# Tuning a minibinder against a Burkholderia DUF3022 protein

The target is a DUF3022 domain-containing protein from Burkholderia, and the sequence used here may be just one domain of it.

Target sequence: MAILSLLRQRKEKGRMPGISLQELAFAYRAGERCEIWAVECATESRPVWTVEVVLFDDKKSFSLQGQRGAQRTWRDFDRVASVLKETCPGLTEIKVKFANSPNNGGQQKVSENEQ

Starting minibinder, 67 residues: ESMAGLPADTRRLLRILAESLEMARAAGGPDALARMERIRDVMREEMADRPEAARRMVDINHDRAVQ

Predicted structure:
């Protein structure tokens, strides 16, 4: 199977821009259906968490980023949940994707302490 | 109607605004105009402290979407 061809097809079909917390707050306040994922990424020591957001009737996915464009990460899931509840008041659910093995999730690691 | 002089975060918000308006317009239905007006009003609040050009772009995008 041509994995590189599939990755190029996904990339060319849709750019997946980052989204900031401020932008997510706007989309949520505006009534957009927000599907929010907390994604666990393995590291050599403790896992870290990232956030992905699906907007616009499930047609576009965004990676939650800081103001400098780096992917935001958190060490603790409680912090992720608190940040999301503050950003989207009234949010009642998020989806969680746990890391598989350390070898599978290590490529998504970003050492960032933004909270 | 250029956004070239606006900060990058402001330009990204305006892009999200335009996509939200298009989704509301394309979905249609009896509530489409009210949803587009709600989107405009929320973005007006978000842009209150931003440059005048950004505030004008909110209304431009809304008016274009409702045509």
């Amino acid at each position: 199977m041509a994995i590189l061809s599939l990755l190029r097809q996904r990339k060319e079909k849709g750019r997946m821009p980052g989204i900031s917390l401020q932008e997510l707050a706007f989309a949520y306040r505006a009534g957009e259906r927000c599907e929010i994922w907390a994604v666990e990424c393995a590291t050599e020591s403790r896992p870290v968490w990232t956030v992905e957001v699906v907007l616009f009737d499930d047609k576009k996915s965004f990676s939650l980023q800081g103001q400098r464009g780096a992917q935001r990460t958190w060490r603790d899931f409680d912090r992720v949940a608190s940040v999301l509840k503050e950003t989207c008041p009234g949010l009642t659910e998020i989806k969680v994707k746990f890391a598989n093995s350390p070898n599978n999730g290590g490529q998504q690691k970003v050492s960032e302490n933004e909270q | 109607e250029s956004m070239a002089g606006l900060p990058a975060d402001t330009r990204r918000l305006l892009r999200i605004l335009a996509e939200s308006l298009e989704m509301a317009r394309a979905a249609g239905g009896p509530d489409a105009l009210a949803r587009m007006e709600r989107i405009r009003d929320v973005m007006r609040e978000e842009m209150a402290d931003r440059p005048e050009a950004a505030r004008r772009m909110v209304d431009i995008n809304h008016d274009r979407a409702v045509q």

The site on the target spans helical residues Q22, E23, F26, R29 and A30, strand residues L55, K60, F62 and Q65, and loop residues G18, I19, S20, G31, E32, F56, D57 and Q67.

Binding has not been measured, and every structure and outcome here is a computed prediction. Each step mutates the template, meaning the best design so far, and is compared with it.

## Step 1: R12M, L13H and V42D

What happens when the binder takes R12M and L13H in helix 1, along with V42D in helix 2?

The variant is predicted to bind worse, so the starting design remains the template. Neither can be placed reliably on the target, which leaves no contacts to explain the result. The mutations remove a positive charge and make two hydrophobic positions polar, and any of these changes could matter.

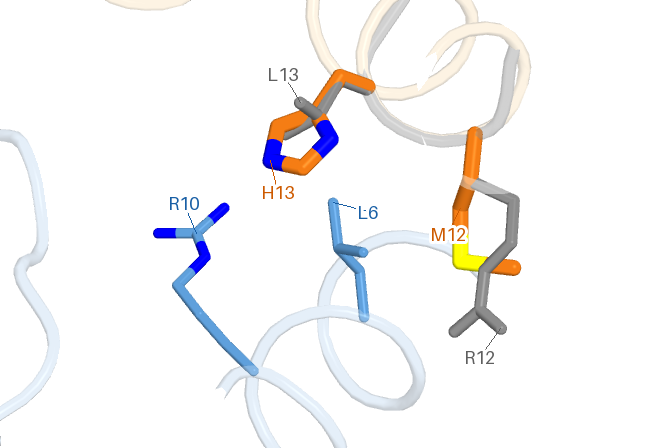
R12M and L13H near target L6 and R10, with the old binder overlaid on the new pose, old side chains gray, new ones orange and target residues blue. The close-ups each come from a single predicted structure, whose polar contacts are dashed; a bond that most other predictions lack is treated as absent in the text.

## Step 2: R12K and L13K

How does helix 1 take to two neighboring lysines, R12K and L13K?

The pair is predicted to destabilize the complex and is dropped. The binding geometry remains uncertain. Position 12 keeps its charge, so the cost may lie in losing arginine's particular hydrogen bonding or in charging the hydrophobic position 13.

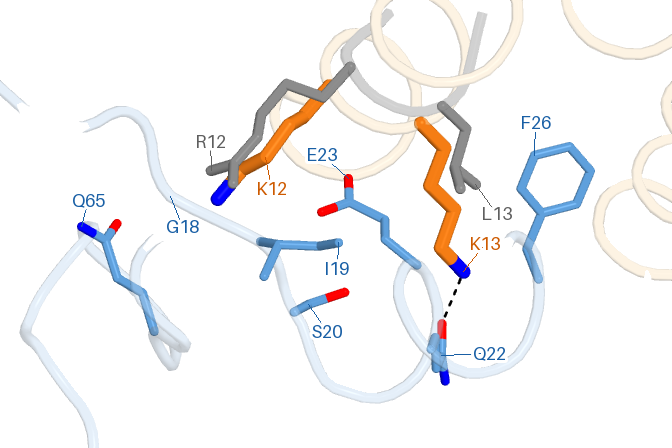
R12K and L13K, with target residues including G18, Q22, E23 and F26.

## Step 3: M36Y and M43L

What comes of replacing two methionines in helix 2 through M36Y and M43L?

Predicted binding is worse, and the template stays. One mutation adds an aromatic ring and the other a branched chain, but without a dependable pose neither can be singled out.

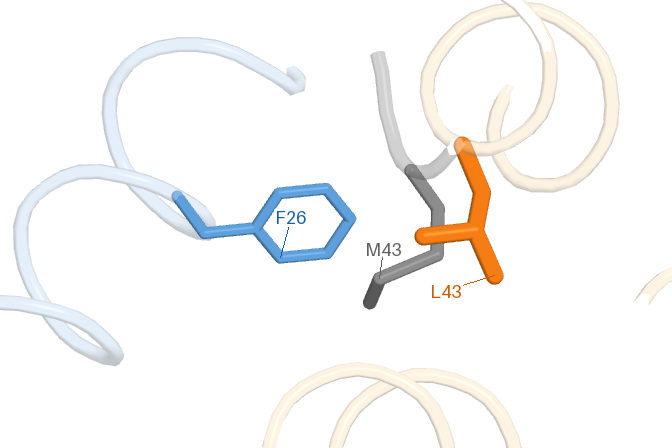
M43L beside target F26.

## Step 4: I16L, V42I and M43L

Do three conservative swaps, I16L in helix 1 with V42I and M43L in helix 2, make a difference?

Together they are predicted to destabilize the complex, and the set is discarded. All three positions stay hydrophobic, which suggests that shape matters somewhere among them, though there are no trustworthy contacts to show where.

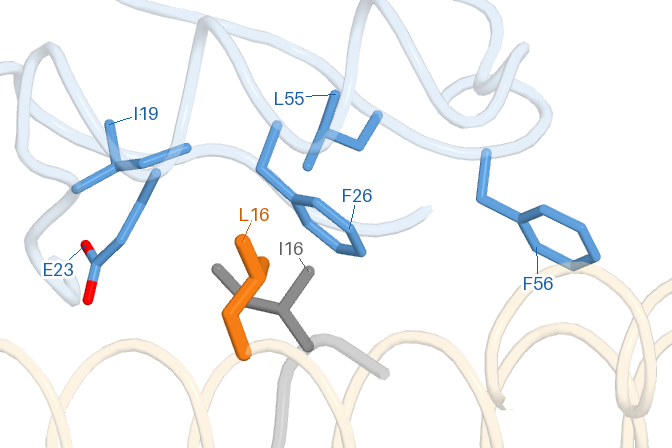
I16L among target I19, E23, F26, L55 and F56.

## Step 5: M23R

What does a positive charge in helix 1, from M23R, do to the starting design?

The variant is predicted to bind about as well, so the template is unchanged. With no settled placement for the binder, it is unclear whether the arginine finds a partner.

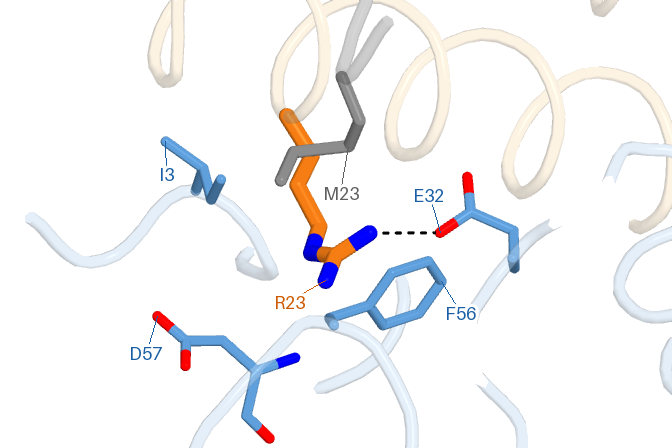
M23R with target I3, E32, F56 and D57.

## Step 6: R12L

How does the binder fare with R12L alone in helix 1?

It is predicted to bind worse, and R12 stays. This step isolates position 12 and suggests that arginine's charge or reach is useful, although the pose is too uncertain to confirm that.

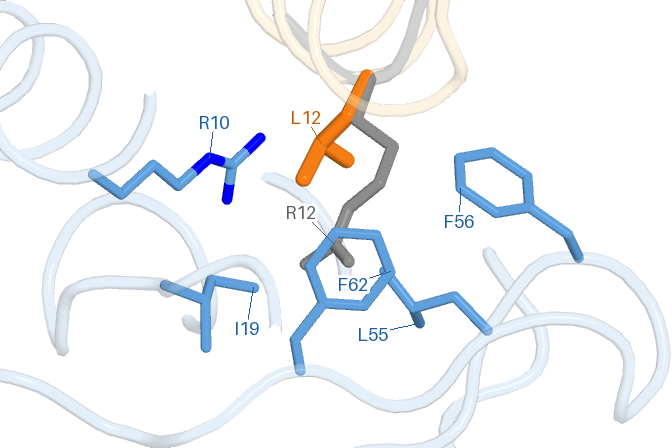
R12L near target R10, I19, L55, F56 and F62, with the old binder overlaid on the new pose.

## Step 7: R12Q, I39L and R50Q

What if R12Q in helix 1 and R50Q in a loop accompany I39L in helix 2?

The combination is predicted to destabilize the complex and is set aside. No reliable contacts are available. Every variant lacking binder R12 has so far fallen behind, making R12Q a plausible cause, though the other mutations may contribute.

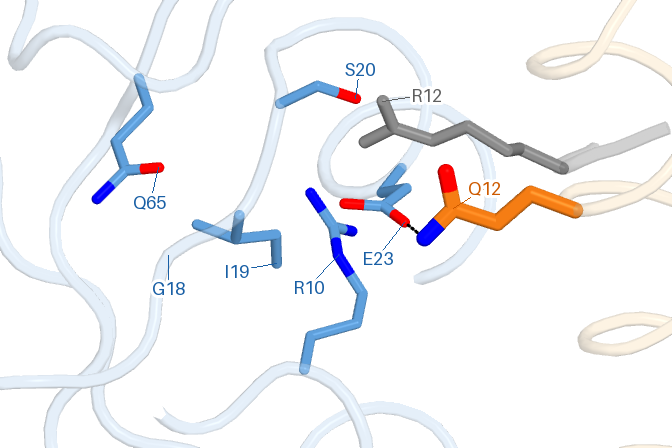
R12Q with target residues including G18, I19, S20 and E23.

## Step 8: A8P, I39L and V42I

What follows from A8P in helix 1, combined with I39L and V42I in helix 2?

Worse binding is predicted, and the template holds. Proline restricts the backbone and the other swaps reshape hydrophobic side chains, but the unresolved pose leaves the cause open.

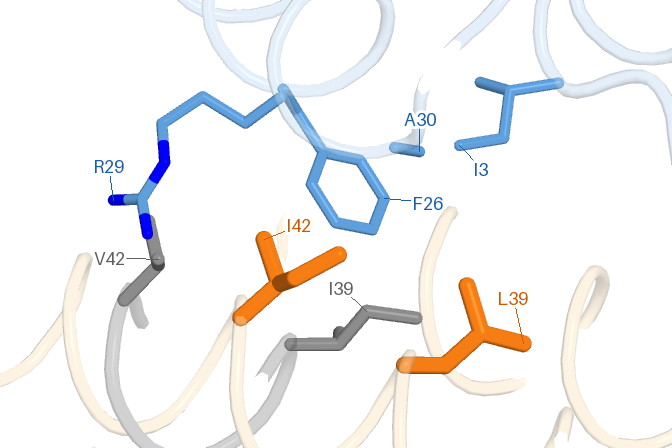
V42I and I39L near target I3, F26, R29 and A30.

## Step 9: S20P and M23G

How does the design respond to S20P and M23G in helix 1?

Predicted binding is essentially unchanged, and neither mutation is kept. Proline and glycine usually weaken helices, but a template with no well-defined pose may have little to lose.

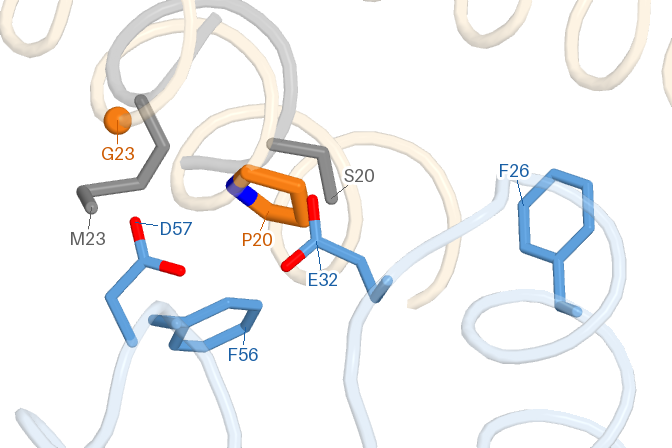
S20P and M23G with target F26, E32, F56 and D57.

## Step 10: A8E, I16L and R50Y

What is the effect of A8E and I16L in helix 1, together with R50Y in a loop?

This variant is predicted to bind better and becomes the template. It also adopts a credible pose, in which binder L16 nestles against target I3, L6, L7, E23 and F26. Binder Y50 only grazes target Q22, and binder E8 makes no lasting contact.

The largely hydrophobic surroundings should suit leucine. Still, I16L also belongs to the unfavorable set in step 4, so the credit goes to the three mutations together.

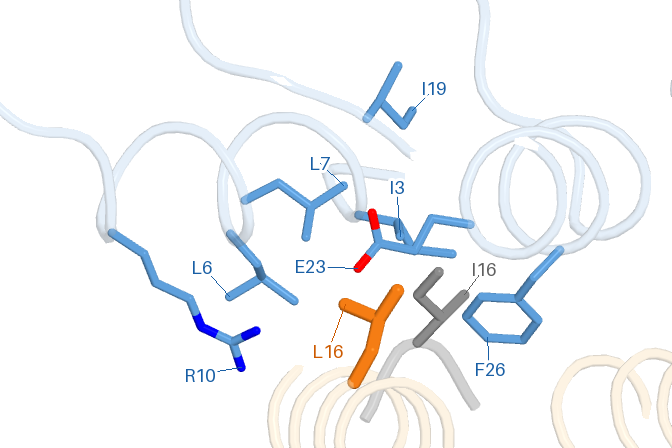
I16L among target I3, L6, L7, R10, I19, E23 and F26.

## Step 11: R15G

What happens when R15G removes a side chain from helix 1?

The mutation is predicted to stabilize the complex and is carried forward. Binder R15 brushes target R10, whereas glycine has no persistent contact. Elsewhere, binder L16 and E19 gain packing against target F56, and binder E46 against target F26. Removing a bulky positive group near another positive charge may let the binder settle more closely.

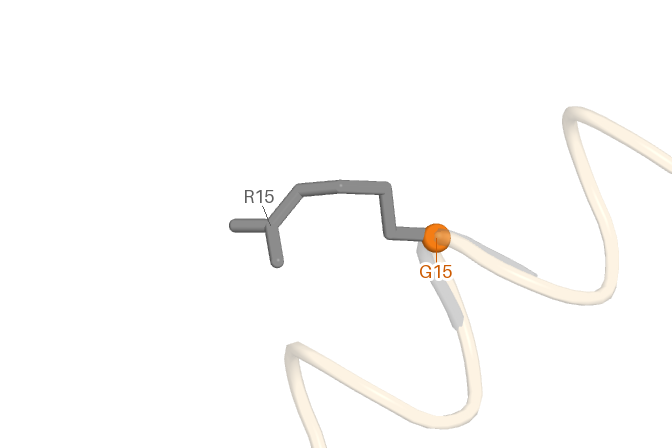
R15G, with the old binder overlaid on the new pose and no target residue near enough to draw.

## Step 12: S20K, E45D and E46L

How do S20K in helix 1 and E45D and E46L in helix 2 affect the complex?

They are predicted to destabilize it severely and are rejected. In the template, binder S20 and E46 lie against target F26, while binder E45 and E46 both form salt bridges with target R29. The variant loses its defined pose. Shortening one acid and removing the other probably undermines the pairing with R29, and lysine may crowd F26, but these effects cannot be separated.

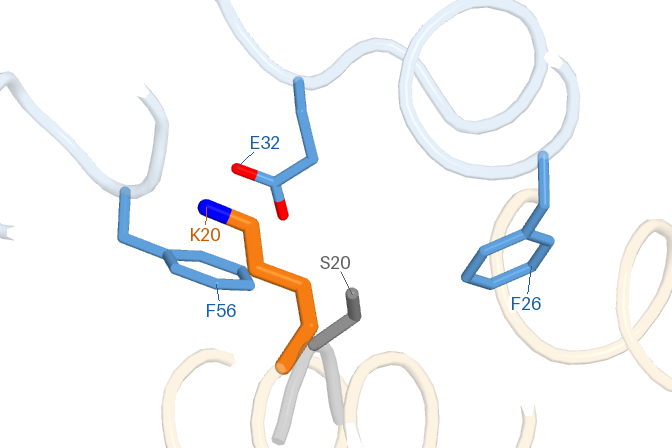
S20K near target F26, E32 and F56, with the variant overlaid on the earlier pose.

## Step 13: M23R

What does M23R in helix 1 do on the current template?

Here it is predicted to improve binding, and it joins the template. Methionine simply rests against target F56. Arginine keeps that packing, adds a hydrogen bond to the F56 backbone and forms salt bridges with target E32 and D57. Binder S20 also gains a hydrogen bond to target E32, while binder V42 loses touch with target A30.

A long chain with a charged tip seems well matched to an aromatic ring flanked by acids. The contrast with step 5 suggests that the benefit depends on the binder already being seated.

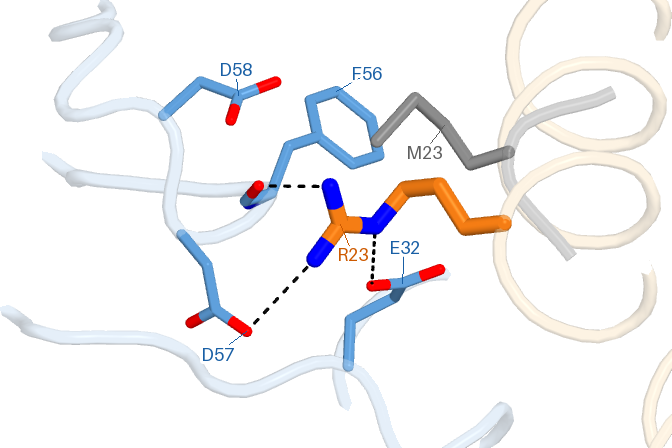
M23R with target E32, F56, D57 and D58.

## Step 14: M43L

Does M43L in helix 2 matter on its own?

It is predicted to leave binding about the same, so M43 stays. Both side chains press against target F26, although binder S20 loses its contact with that ring in the variant. Either hydrophobic residue appears adequate here.

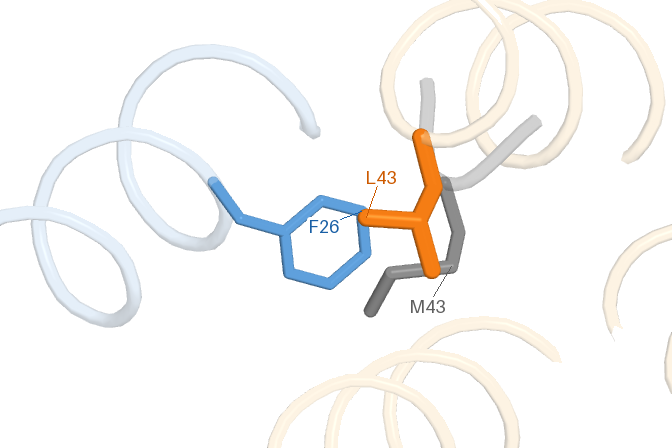
M43L next to target F26.

## Step 15: L16P and V42I

What results from pairing L16P in helix 1 with V42I in helix 2?

The variant is predicted to bind far worse, and the template stands. Binder L16 fits against target E23, F26 and F56, and binder V42 against target F26 and R29, but after mutation no reliable pose remains. A mid-helix proline likely disrupts both backbone hydrogen bonding and packing, though V42I may share the blame.

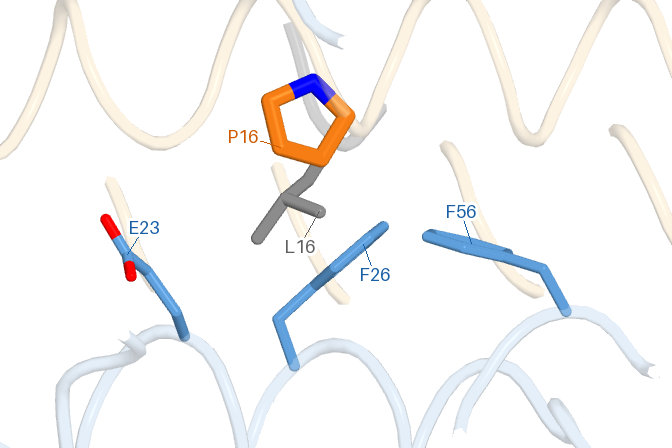
L16P near target E23, F26 and F56, with the variant overlaid on the earlier pose.

## Step 16: S20H

How does a larger polar side chain in helix 1, from S20H, fare?

It is predicted to destabilize the complex, so serine is retained. Binder S20 touches target F26 and hydrogen-bonds to target E32. Histidine touches target F26 and A27 but lacks that bond. Target F56 also loses its packing with binder L16 and its backbone hydrogen bond with binder R23, suggesting that the bulkier ring nudges the helix away.

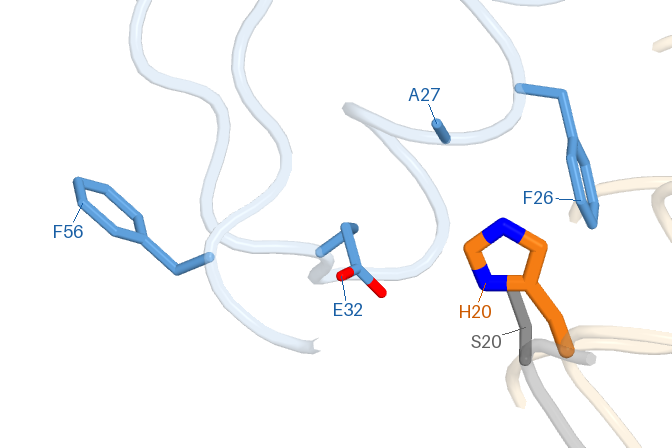
S20H with target F26, A27, E32 and F56.

## Step 17: L16M and R23H

What do L16M and R23H do together in helix 1?

They are predicted to stabilize the complex, and both enter the template. Where leucine meets target E23, F26 and F56, methionine reaches target I19, F26, L55 and F62, a wholly hydrophobic group that may favor its flexible chain. Binder H23 still lies against target F56, without the backbone bond, and replaces the salt bridges to target E32 and D57 with hydrogen bonds.

Binder E19 gains a salt bridge to target K60 and binder V42 regains target A30, while binder S20 loses its bond to target E32. Neither mutation can be credited alone.

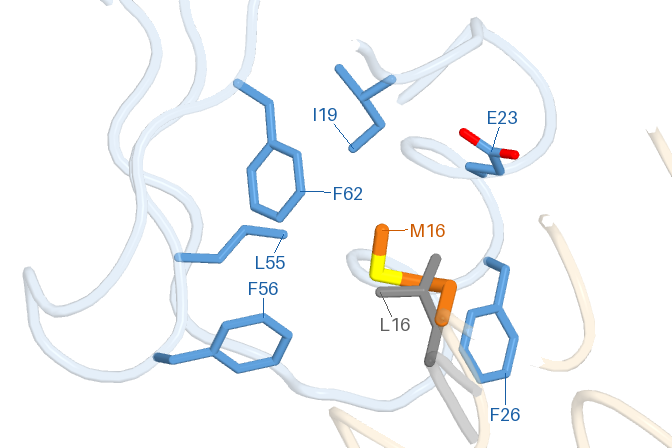
L16M among target I19, E23, F26, L55, F56 and F62.

## Step 18: L17D and E46K

What if L17D adds an acid to helix 1 while E46K reverses a charge in helix 2?

Far worse binding is predicted, and neither is adopted. In the template, binder L17 leans on target F26 and binder E46 pairs with target R29, whereas the variant has no dependable placement. Aspartate is probably costly to bury beside the ring, and lysine would be expected to repel R29. Either could account for the loss.

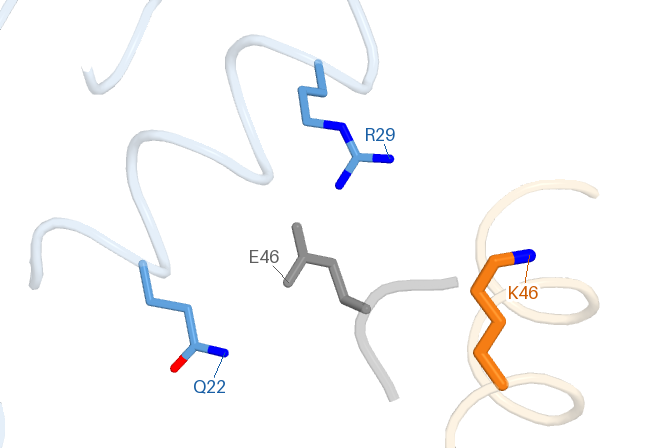
E46K near target Q22 and R29, with the variant overlaid on the earlier pose.

## Step 19: E19I

How does trading an acid for a hydrophobic residue in helix 1, through E19I, turn out?

The complex is predicted to be about as stable, so the template keeps E19. The glutamate contacts target F56 and forms a salt bridge with target K60. Isoleucine keeps F56, gives up the bridge and picks up target I3, L6 and L7. Binder E22 and H23 also gain contact with target L6 and I3, respectively. The added packing may roughly offset the lost charge pair.

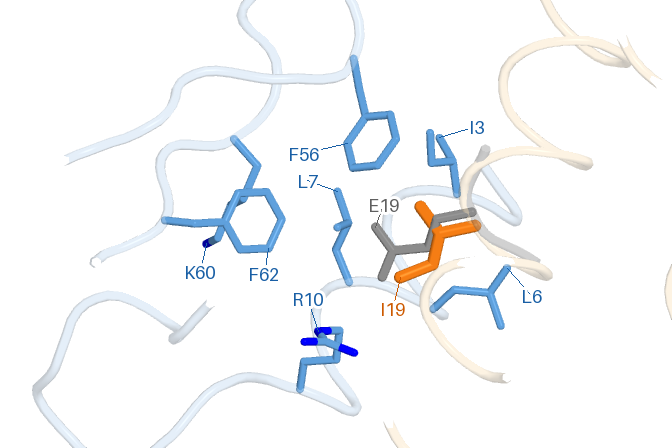
E19I with target residues including I3, L6, L7, F56 and K60.

## The best design and what the target wants

The best design is the template from step 17, which differs from the start by A8E, R15G, I16M, M23H and R50Y. It is predicted to bind far better than the start, with a confidently modelled interface.

Final sequence: ESMAGLPEDTRRLLGMLAESLEHARAAGGPDALARMERIRDVMREEMADYPEAARRMVDINHDRAVQ

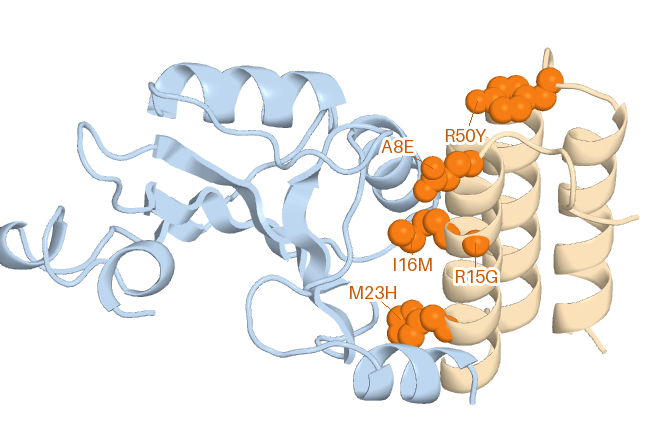
The whole final complex, with the target pale blue, the binder pale orange and side chains that differ from the start as orange spheres.

The predictions favor a hydrophobic cradle around target F26, built from binder M16, L17, I39, V42 and M43. Methionine at position 16 also reaches target I19, L55 and F62, and leucine serves about equally at position 43. Nearby, binder position 20 does better with a small serine than with histidine.

Around this core, they favor complementary polar groups. Binder R12 engages target E23 and the G18 backbone, while binder L13 lies against target Q22 and E23. Binder E45 and E46 pair with target R29, binder R38 bonds to that residue's backbone, and binder Y50 bonds to target Q22. Binder position 23 suits histidine or arginine, which can rest on target F56 while reaching E32 and D57. Binder position 19 accepts glutamate or isoleucine, and position 15 prefers glycine to arginine.

The predictions argue against replacing binder R12 or adding bulk at position 20. The largest predicted losses come from combinations that include proline at binder position 16, an acid at 17 or loss of the acid at 46, so these are best avoided, even though none is tested alone.